# Replacing residues in a minibinder against TabA

The target is the toxin-antitoxin biofilm protein TabA from Bacillota.

Target sequence: MIRDKIENIGQYEGSHPLFRIAFAYLKNYQGAEVGKYHLDNGVFAMVQRYTAKQESECTWEAHKKYIDIQYIVSGQETICTAYENNLTITVPYNPEKDISFYEGEGTRQELNGGEFLILFPWDTHKPGIGEGNVEKIVVKIPY

Starting binder sequence: QKHDYSEEELLELAQEMHQRMSGKEFVKFYVAYIDGDKEGLAEFLSMMTEEQLDEFMDLMLDLYF

Co-folded model of the target and the binder:
Amino acid sequence: MIRDKIENIGQYEGSHPLFRIAFAYLKNYQGAEVGKYHLDNGVFAMVQRYTAKQESECTWEAHKKYIDIQYIVSGQETICTAYENNLTITVPYNPEKDISFYEGEGTRQELNGGEFLILFPWDTHKPGIGEGNVEKIVVKIPY
Amino acid sequence: QKHDYSEEELLELAQEMHQRMSGKEFVKFYVAYIDGDKEGLAEFLSMMTEEQLDEFMDLMLDLYF
């Protein structure tokens, strides 16, 4: 798991062939409707607006086919993170939907506007925690 | 025949559900879908084809996670 501010993307753009595509989109974002946006090379972005929820209402998940870059455009969101081995699987992995669900405890990552997480397939996470309105972009990068 | 939802209409429904349904509530719905629980899915199956429900589930997963 990598956590940083959008200003520091230069430290990571060489770490994966497709990170430049993802960070170019995020750096140049000027607003869009909620929805799915296809980028080059199988990368896509999901623009989201929602009211964050209490932690007890949120759930742990992981996916294997994509790296996530979860970027907070505005508002505040807590995303909990944990290594998969530290959690108990509750819904097994489904390859058609590319998701599994878990229970357990992890580390709280309190993100503000301009901050991001890079979540690899082994970075199990519980997103959506908070008390206000959030605009978030999740960029999915084929792994 | 069932309602012929466009991709835009499915996204609007998914966004509305994302605003109303907690992640934990969504997991219960997802499990019903994976298990083929037709009673638990009856309202959605009355409105959508199985192909549209599959697309709807993909949109929901992208919005929640």

All structures and outcomes here are computed predictions, not laboratory measurements.

## Trial 1: Gln19 to Val, Ile34 to Ser, Leu63 to Phe, Tyr64 to Trp

Is there any binding benefit from these replacements in the binder?

Result: No predicted benefit, and no harm. The starting design remains the running best.

Binder Phe63 reaches target Val34 and Gln48 as well as Met46, which leucine already touches. Binder position 19 trades a hydrogen bond with the backbone of target Arg49 for one from its own backbone to Lys53. Gains and losses may cancel.

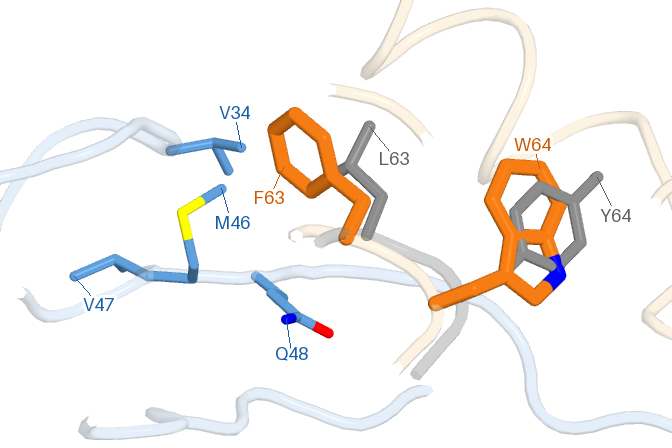
Leu63 to Phe and Tyr64 to Trp, with old side chains gray, new ones orange, and target Val34, Met46 and Gln48 blue. Here and below, any dashes link polar atoms that lie close in one sampled model; the text follows the consensus of the predictions, so the two can differ.

## Trial 2: Phe65 to Asn

Is the effect of Phe65 to Asn on affinity positive, negative or null?

Result: Positive, as modelled. This variant becomes the running best.

The binder's last residue gives up packing against target Thr59, Glu61, Ile99 and Phe101. Asparagine touches target Val138, and its backbone hydrogen-bonds to Glu61 as well as Gln70. A small polar residue may suit this partly charged site better than a ring, even though binder Asp54 loses its salt bridge to target Lys97.

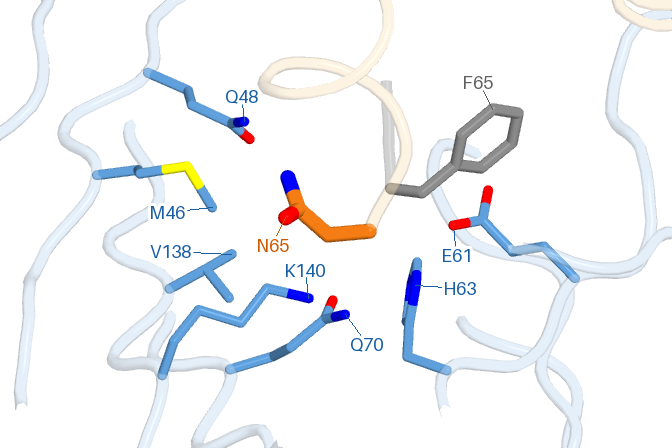
Phe65 to Asn, with target Glu61, Gln70 and Val138.

## Trial 3: Gln19 to Ala

Does Gln19 to Ala make a stronger binder than the running best, or a weaker one?

Result: Neither; predicted binding is about equal, and Gln19 stays.

In the running best, binder Gln19 rests against target Thr51 and hydrogen-bonds to its backbone. Alanine only grazes target Lys53, so the glutamine's contacts appear dispensable.

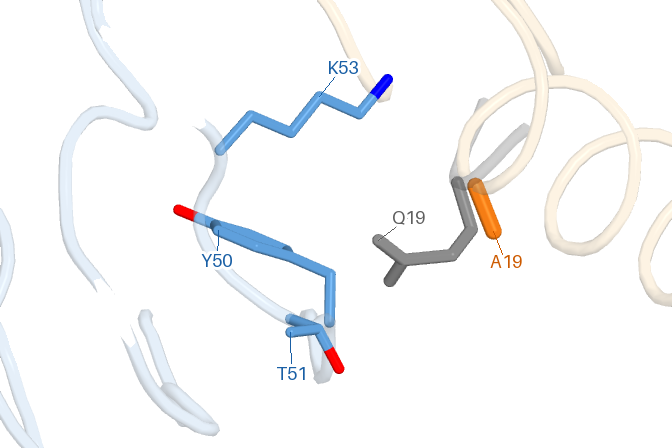
Gln19 to Ala, with target Tyr50, Thr51 and Lys53.

## Trial 4: Phe26 to Ile, Tyr30 to Phe, Asp58 to Glu, Leu61 to Ile

Do these replacements improve, impair or maintain binding?

Result: They are expected to impair it greatly, and the set is dropped.

Binder position 26 loses target Phe101, while positions 58 and 61 lose, respectively, a salt bridge and packing with target Lys97. Binder Phe30 keeps the tyrosine's partners. Thinner contact around these target residues could explain the decline, but no single replacement can be blamed.

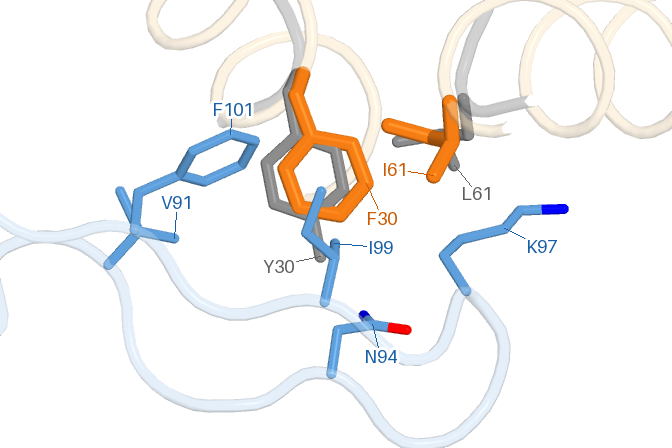
Tyr30 to Phe and Leu61 to Ile, with target Lys97, Ile99 and Phe101.

## Trial 5: Gly23 to Leu

Does Gly23 to Leu weaken or strengthen the binder's grip?

Result: It sharply weakens the predicted grip. Gly23 stays.

Binder Gly23, at the start of helix 2, makes a backbone-to-backbone hydrogen bond with target Glu57. With leucine, the binder cannot be placed reliably. Such a close approach probably leaves no room for a bulky side chain, or needs a backbone shape that favors glycine.

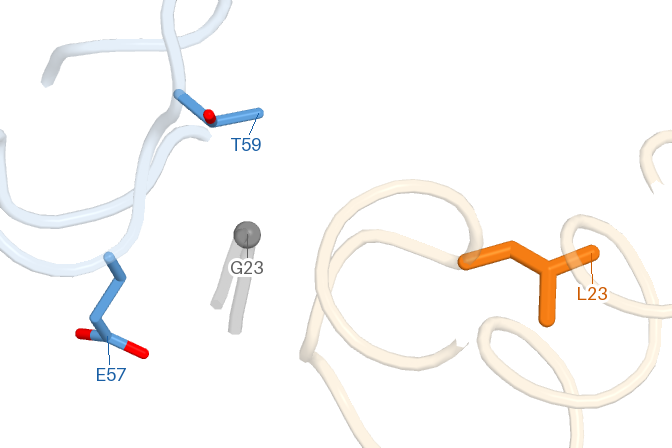
Gly23 to Leu, laid onto the earlier pose, with target Glu57 and Thr59.

## Trial 6: Ser22 to Thr, Tyr30 to Phe, Asp62 to Leu, Tyr64 to Phe

Is this variant a gain, a loss or neutral for binding?

Result: A predicted gain. All four replacements enter the running best.

Binder position 62 exchanges a salt bridge with target Lys36 for nonpolar contact with Phe44, keeping Met46. Binder Phe30 adds target Asn94, Thr22 still meets target Glu57, and position 64 remains peripheral. Binder Asp54 also regains its salt bridge. Better hydrophobic burial is plausible, though the credit belongs to the group.

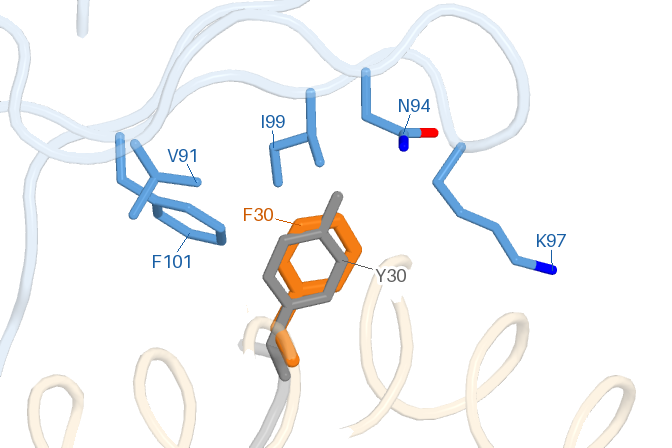
Tyr30 to Phe, with target Val91, Asn94, Lys97, Ile99 and Phe101.

## Trial 7: His18 to Asp

Does His18 to Asp bring any binding benefit?

Result: None. It is a predicted liability, so His18 stays.

Aspartate preserves the binder's backbone hydrogen bond to target Lys53 but loses the histidine ring's contact with target Tyr50. A short carboxylate is probably a poor partner for that aromatic surface. Binder Asn65 also loses the packing on target His63 and hydrogen bond to Asp68 that it has in the running best.

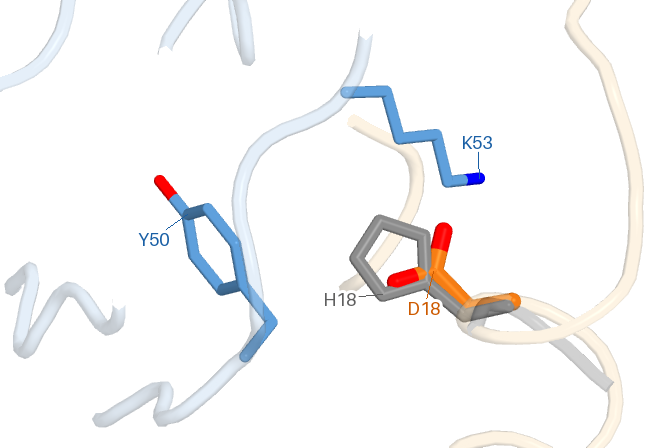
His18 to Asp, with target Tyr50 and Lys53.

## Trial 8: Val27 to Ser, Tyr33 to Trp, Leu61 to His, Asn65 to Asp

Is the combined effect on affinity positive, negative or null?

Result: Strongly negative in the prediction. The running best stands.

Binder Asp65 gains a salt bridge with target Lys140 but sits near the acidic Glu61 and Asp68. Binder Ser27 loses the valine's contact with target Thr59, and binder His61 puts a polar ring against target Ile99. Position 33 still meets target Lys97. Charge repulsion and poorer nonpolar packing may both contribute.

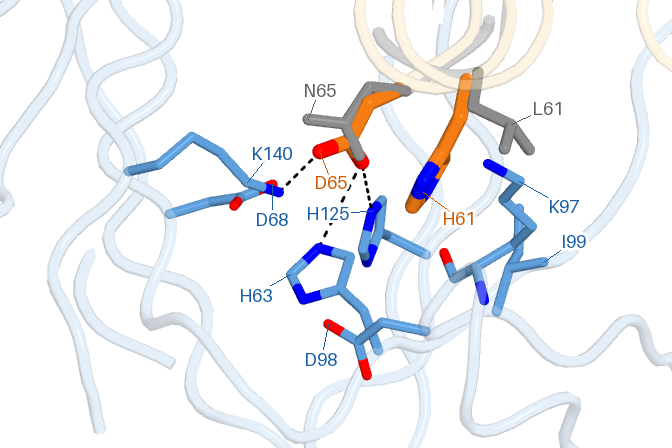
Asn65 to Asp and Leu61 to His, with target Asp68, Ile99 and Lys140.

## Trial 9: Leu62 to Phe

Is the Leu62 to Phe variant a stronger or a weaker binder than the running best?

Result: A weaker one, as computed. Leu62 stays.

Binder Leu62 touches both Phe44 and Met46 of the target; phenylalanine keeps only Met46 of that pair. Binder Asn65 again loses its bond to target Asp68. Both side chains are hydrophobic, so shape seems to matter here.

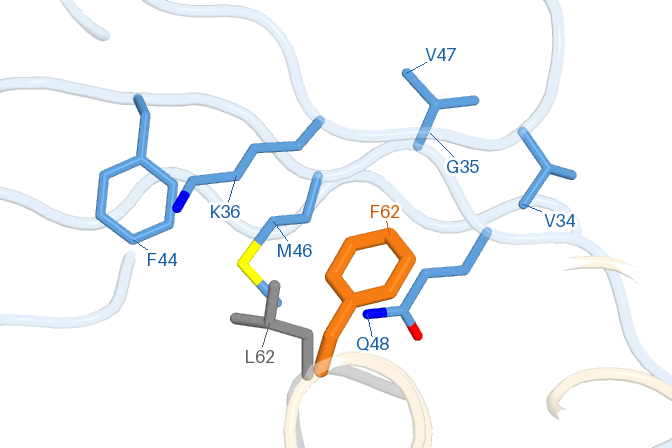
Leu62 to Phe, with target Phe44, Met46 and Gln48.

## Trial 10: Leu11 to Tyr, Gln19 to Ser, Val27 to Asn, Phe30 to Trp

Would you expect this set to improve, impair or maintain binding?

Result: It severely impairs predicted binding and is set aside.

Binder Tyr11 adds contacts with target Gly35, Met46 and Val47. However, binder positions 19 and 27 lose target Thr51 and Thr59, respectively, and both Trp30 and Val31 lose target Val91. Disturbed packing along helix 2 may outweigh the additions on helix 1.

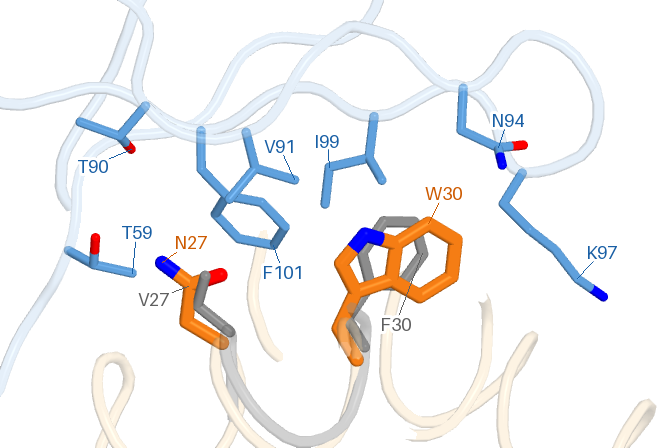
Phe30 to Trp and Val27 to Asn, with target Thr59, Val91 and Phe101.

## Trial 11: Gly23 to Gln, Phe30 to Leu, Leu62 to Gln, Phe64 to Trp

Do these replacements loosen or tighten the binder's hold?

Result: They loosen the modelled hold considerably. None is kept.

No dependable bound structure emerges, so new contacts cannot be read. Losing binder Gly23 beside target Glu57 is a suspect, given trial 5. Binder Gln62 also replaces a nonpolar partner of target Phe44 and Met46 with a polar one.

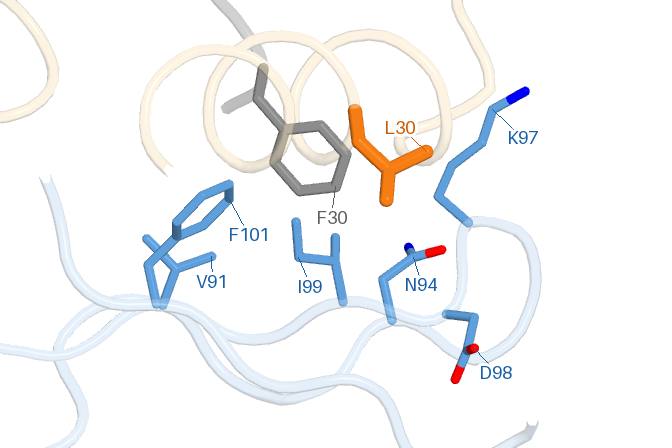
Phe30 to Leu, laid onto the earlier pose, with target Val91, Ile99 and Phe101.

## Trial 12: Leu11 to Val, Gly23 to Ala, Phe30 to Leu, Val31 to Ala

Which label fits this variant's binding: gain, loss or neutral?

Result: A large predicted loss. The running best is unchanged.

The binder's position is uncertain. Even a methyl group may be unwelcome at binder position 23, but the other replacements all shrink side chains that cover target Val34 or Val91, so the causes cannot be separated.

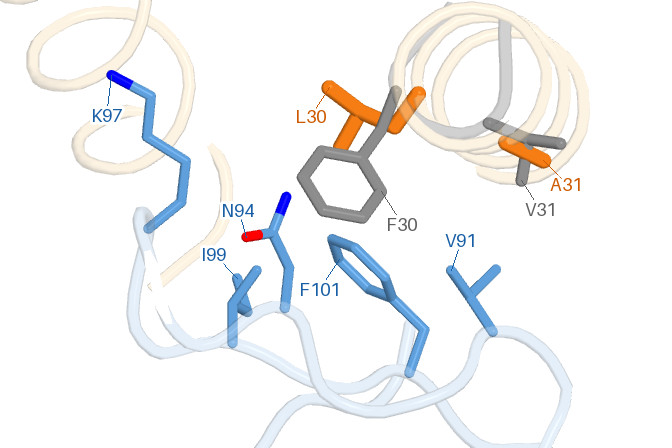
Phe30 to Leu and Val31 to Ala, with target Val91, Ile99 and Phe101.

## Trial 13: Gln19 to Tyr, Phe30 to Trp, Val31 to Ala, Leu62 to Tyr

Does binding benefit from this combination?

Result: No. It is a major predicted liability and is discarded.

Although binder Gly23 is intact, there is no trustworthy pose to explain the outcome. Larger rings at binder positions 30 and 62 may fit poorly, echoing trials 9 and 10, and Ala31 may be too short to reach target Val91.

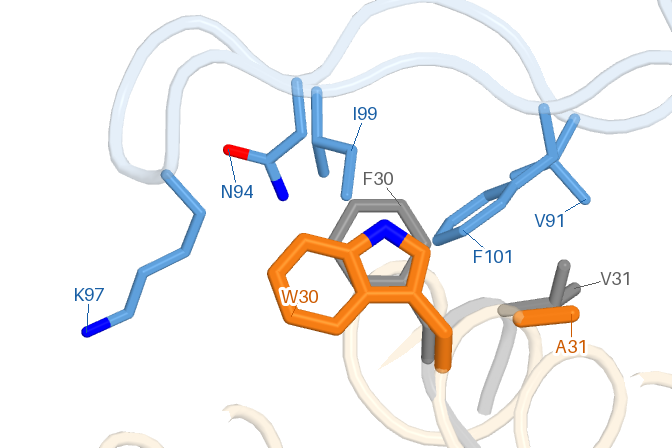
Phe30 to Trp and Val31 to Ala, with target Val91, Asn94 and Phe101.

## Trial 14: Gln19 to Trp, Met21 to Glu, Phe26 to Glu, Tyr33 to Gln

Do these replacements have a positive, negative or null effect on affinity?

Result: The computed effect is very negative. The running best holds.

In the running best, binder Phe26 lies against target Phe101, and binder Tyr33 against target Lys97. Swapping both rings for polar side chains may undermine that packing or the binder's fold, but the variant's placement is too uncertain to tell.

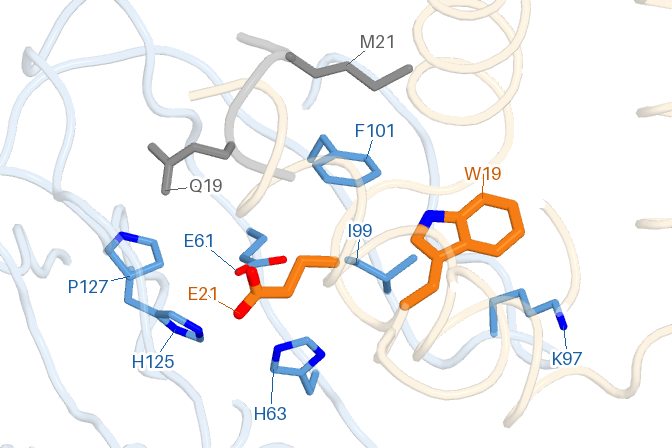
Gln19 to Trp and Met21 to Glu, laid onto the earlier pose, with target Glu61, His63 and Phe101.

## Trial 15: Gly23 to Ser, Leu62 to Glu, Phe64 to Tyr, Asn65 to Phe

Does this variant bind more strongly or more weakly than the running best?

Result: Far more weakly, by prediction. It is not carried forward.

No reliable arrangement is found. The set removes binder Gly23, puts a charge where leucine meets target Phe44, and reverses trial 2, removing the amide that bonds to target His63 and Asp68. Any of these could contribute.

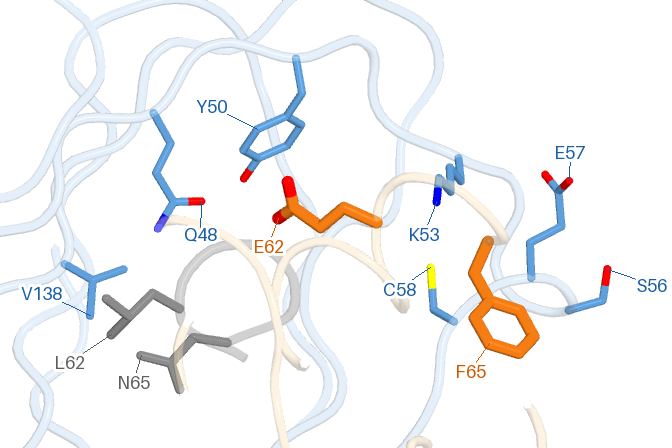
Asn65 to Phe and Leu62 to Glu, laid onto the earlier pose, with target Gln48, Tyr50 and Val138.

## Trial 16: Gln19 to Asn, Val31 to Ala, Leu61 to Arg, Phe64 to Leu

Is binding likely to improve, suffer or hold steady?

Result: It is expected to suffer badly, and the running best remains.

Binder Arg61 retains the leucine's contacts with target Lys97 and Ile99 but brings positive charge near Lys140. Binder Ala31 loses target Val91, and Asn19 only skims target Thr51. Repulsion and lost packing are plausible joint causes.

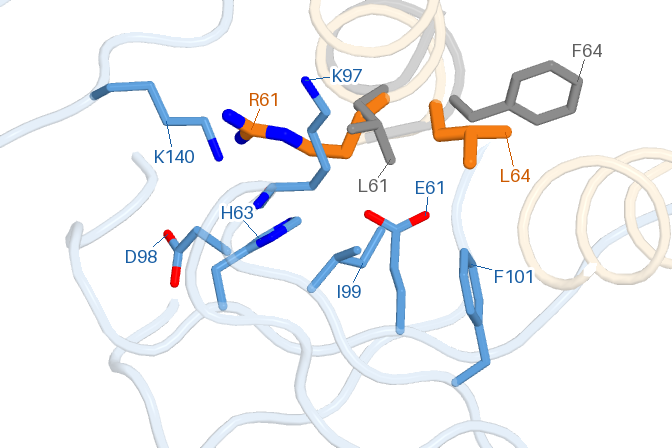
Leu61 to Arg and Phe64 to Leu, with target Lys97, Ile99 and Lys140.

## Trial 17: Leu61 to Ile

Does Leu61 to Ile strengthen or weaken the grip?

Result: Neither; the predicted grip is essentially unchanged. Leu61 stays.

Like leucine, binder Ile61 nestles against target Lys97 and Ile99, so a similarly sized aliphatic residue seems sufficient. Together with trial 6, this hints that the decline in trial 4 involves binder position 26 or 58, although the surrounding sequences differ.

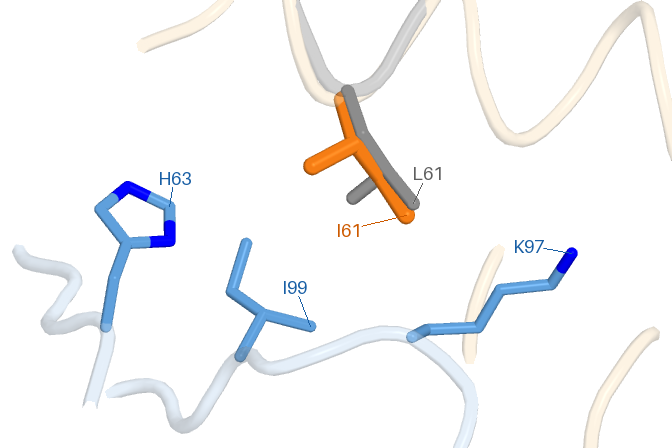
Leu61 to Ile, with target His63, Lys97 and Ile99.

## Trial 18: Gln15 to Arg, His18 to Lys, Gln19 to Asp, Ile34 to Glu

For binding, does this set count as a gain, a loss or neutral?

Result: A predicted loss. The set is not adopted.

Binder Lys18 keeps target Tyr50 and adds a hydrogen bond to Gln48, while binder Glu34 gains one to target Asn94. Binder Asp19 loses the bond to target Thr51, and binder Leu11 leaves target Val34, which position 15 still touches. These mixed changes do not clearly explain the outcome.

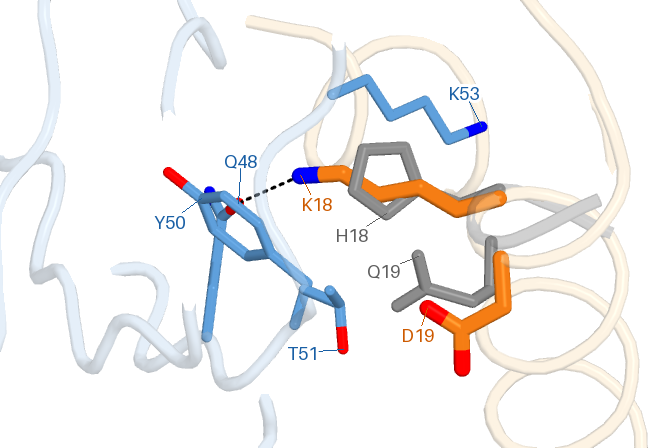
His18 to Lys and Gln19 to Asp, with target Gln48, Tyr50 and Thr51.

## The final design

The overall best is the trial 6 variant, which has a confidently modelled interface and better predicted binding than the start. It carries Ser22 to Thr, Tyr30 to Phe, Asp62 to Leu, Tyr64 to Phe and Phe65 to Asn.

Final binder sequence: QKHDYSEEELLELAQEMHQRMTGKEFVKFFVAYIDGDKEGLAEFLSMMTEEQLDEFMDLMLLLFN

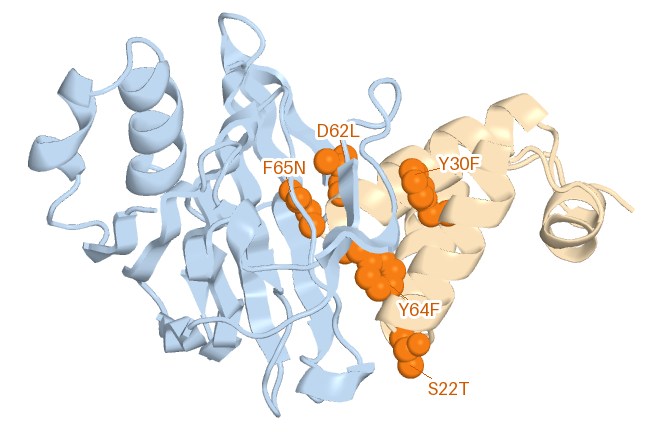
The final complex, with the target pale blue, the binder pale orange and the side chains that differ from the start as orange spheres.

## What TabA wants from a binder

On binder helix 2, the predictions favor glycine at 23, against the backbone of target Glu57. They also favor nonpolar Phe26, Val27, Phe30 and Val31 over target Thr59, Val91, Ile99 and Phe101, though these binder positions are only changed in groups.

Near the binder's C-terminus, they favor leucine or isoleucine at 61 for target Lys97 and Ile99, leucine at 62 for target Phe44 and Met46, and neutral, polar asparagine at 65 for target His63 and Asp68. Binder Asp54 and Asp58 complement the charge of target Lys97. On helix 1, histidine at 18 suits target Tyr50, while position 19 tolerates alanine.

Single replacements argue against leucine at binder position 23, aspartate at 18, and phenylalanine at 62 or 65. Less directly, the predictions discourage any side chain at 23, polar residues at 27, tryptophan or leucine at 30, alanine at 31, and charges placed beside like charges on the target, as with binder Arg61 and Asp65.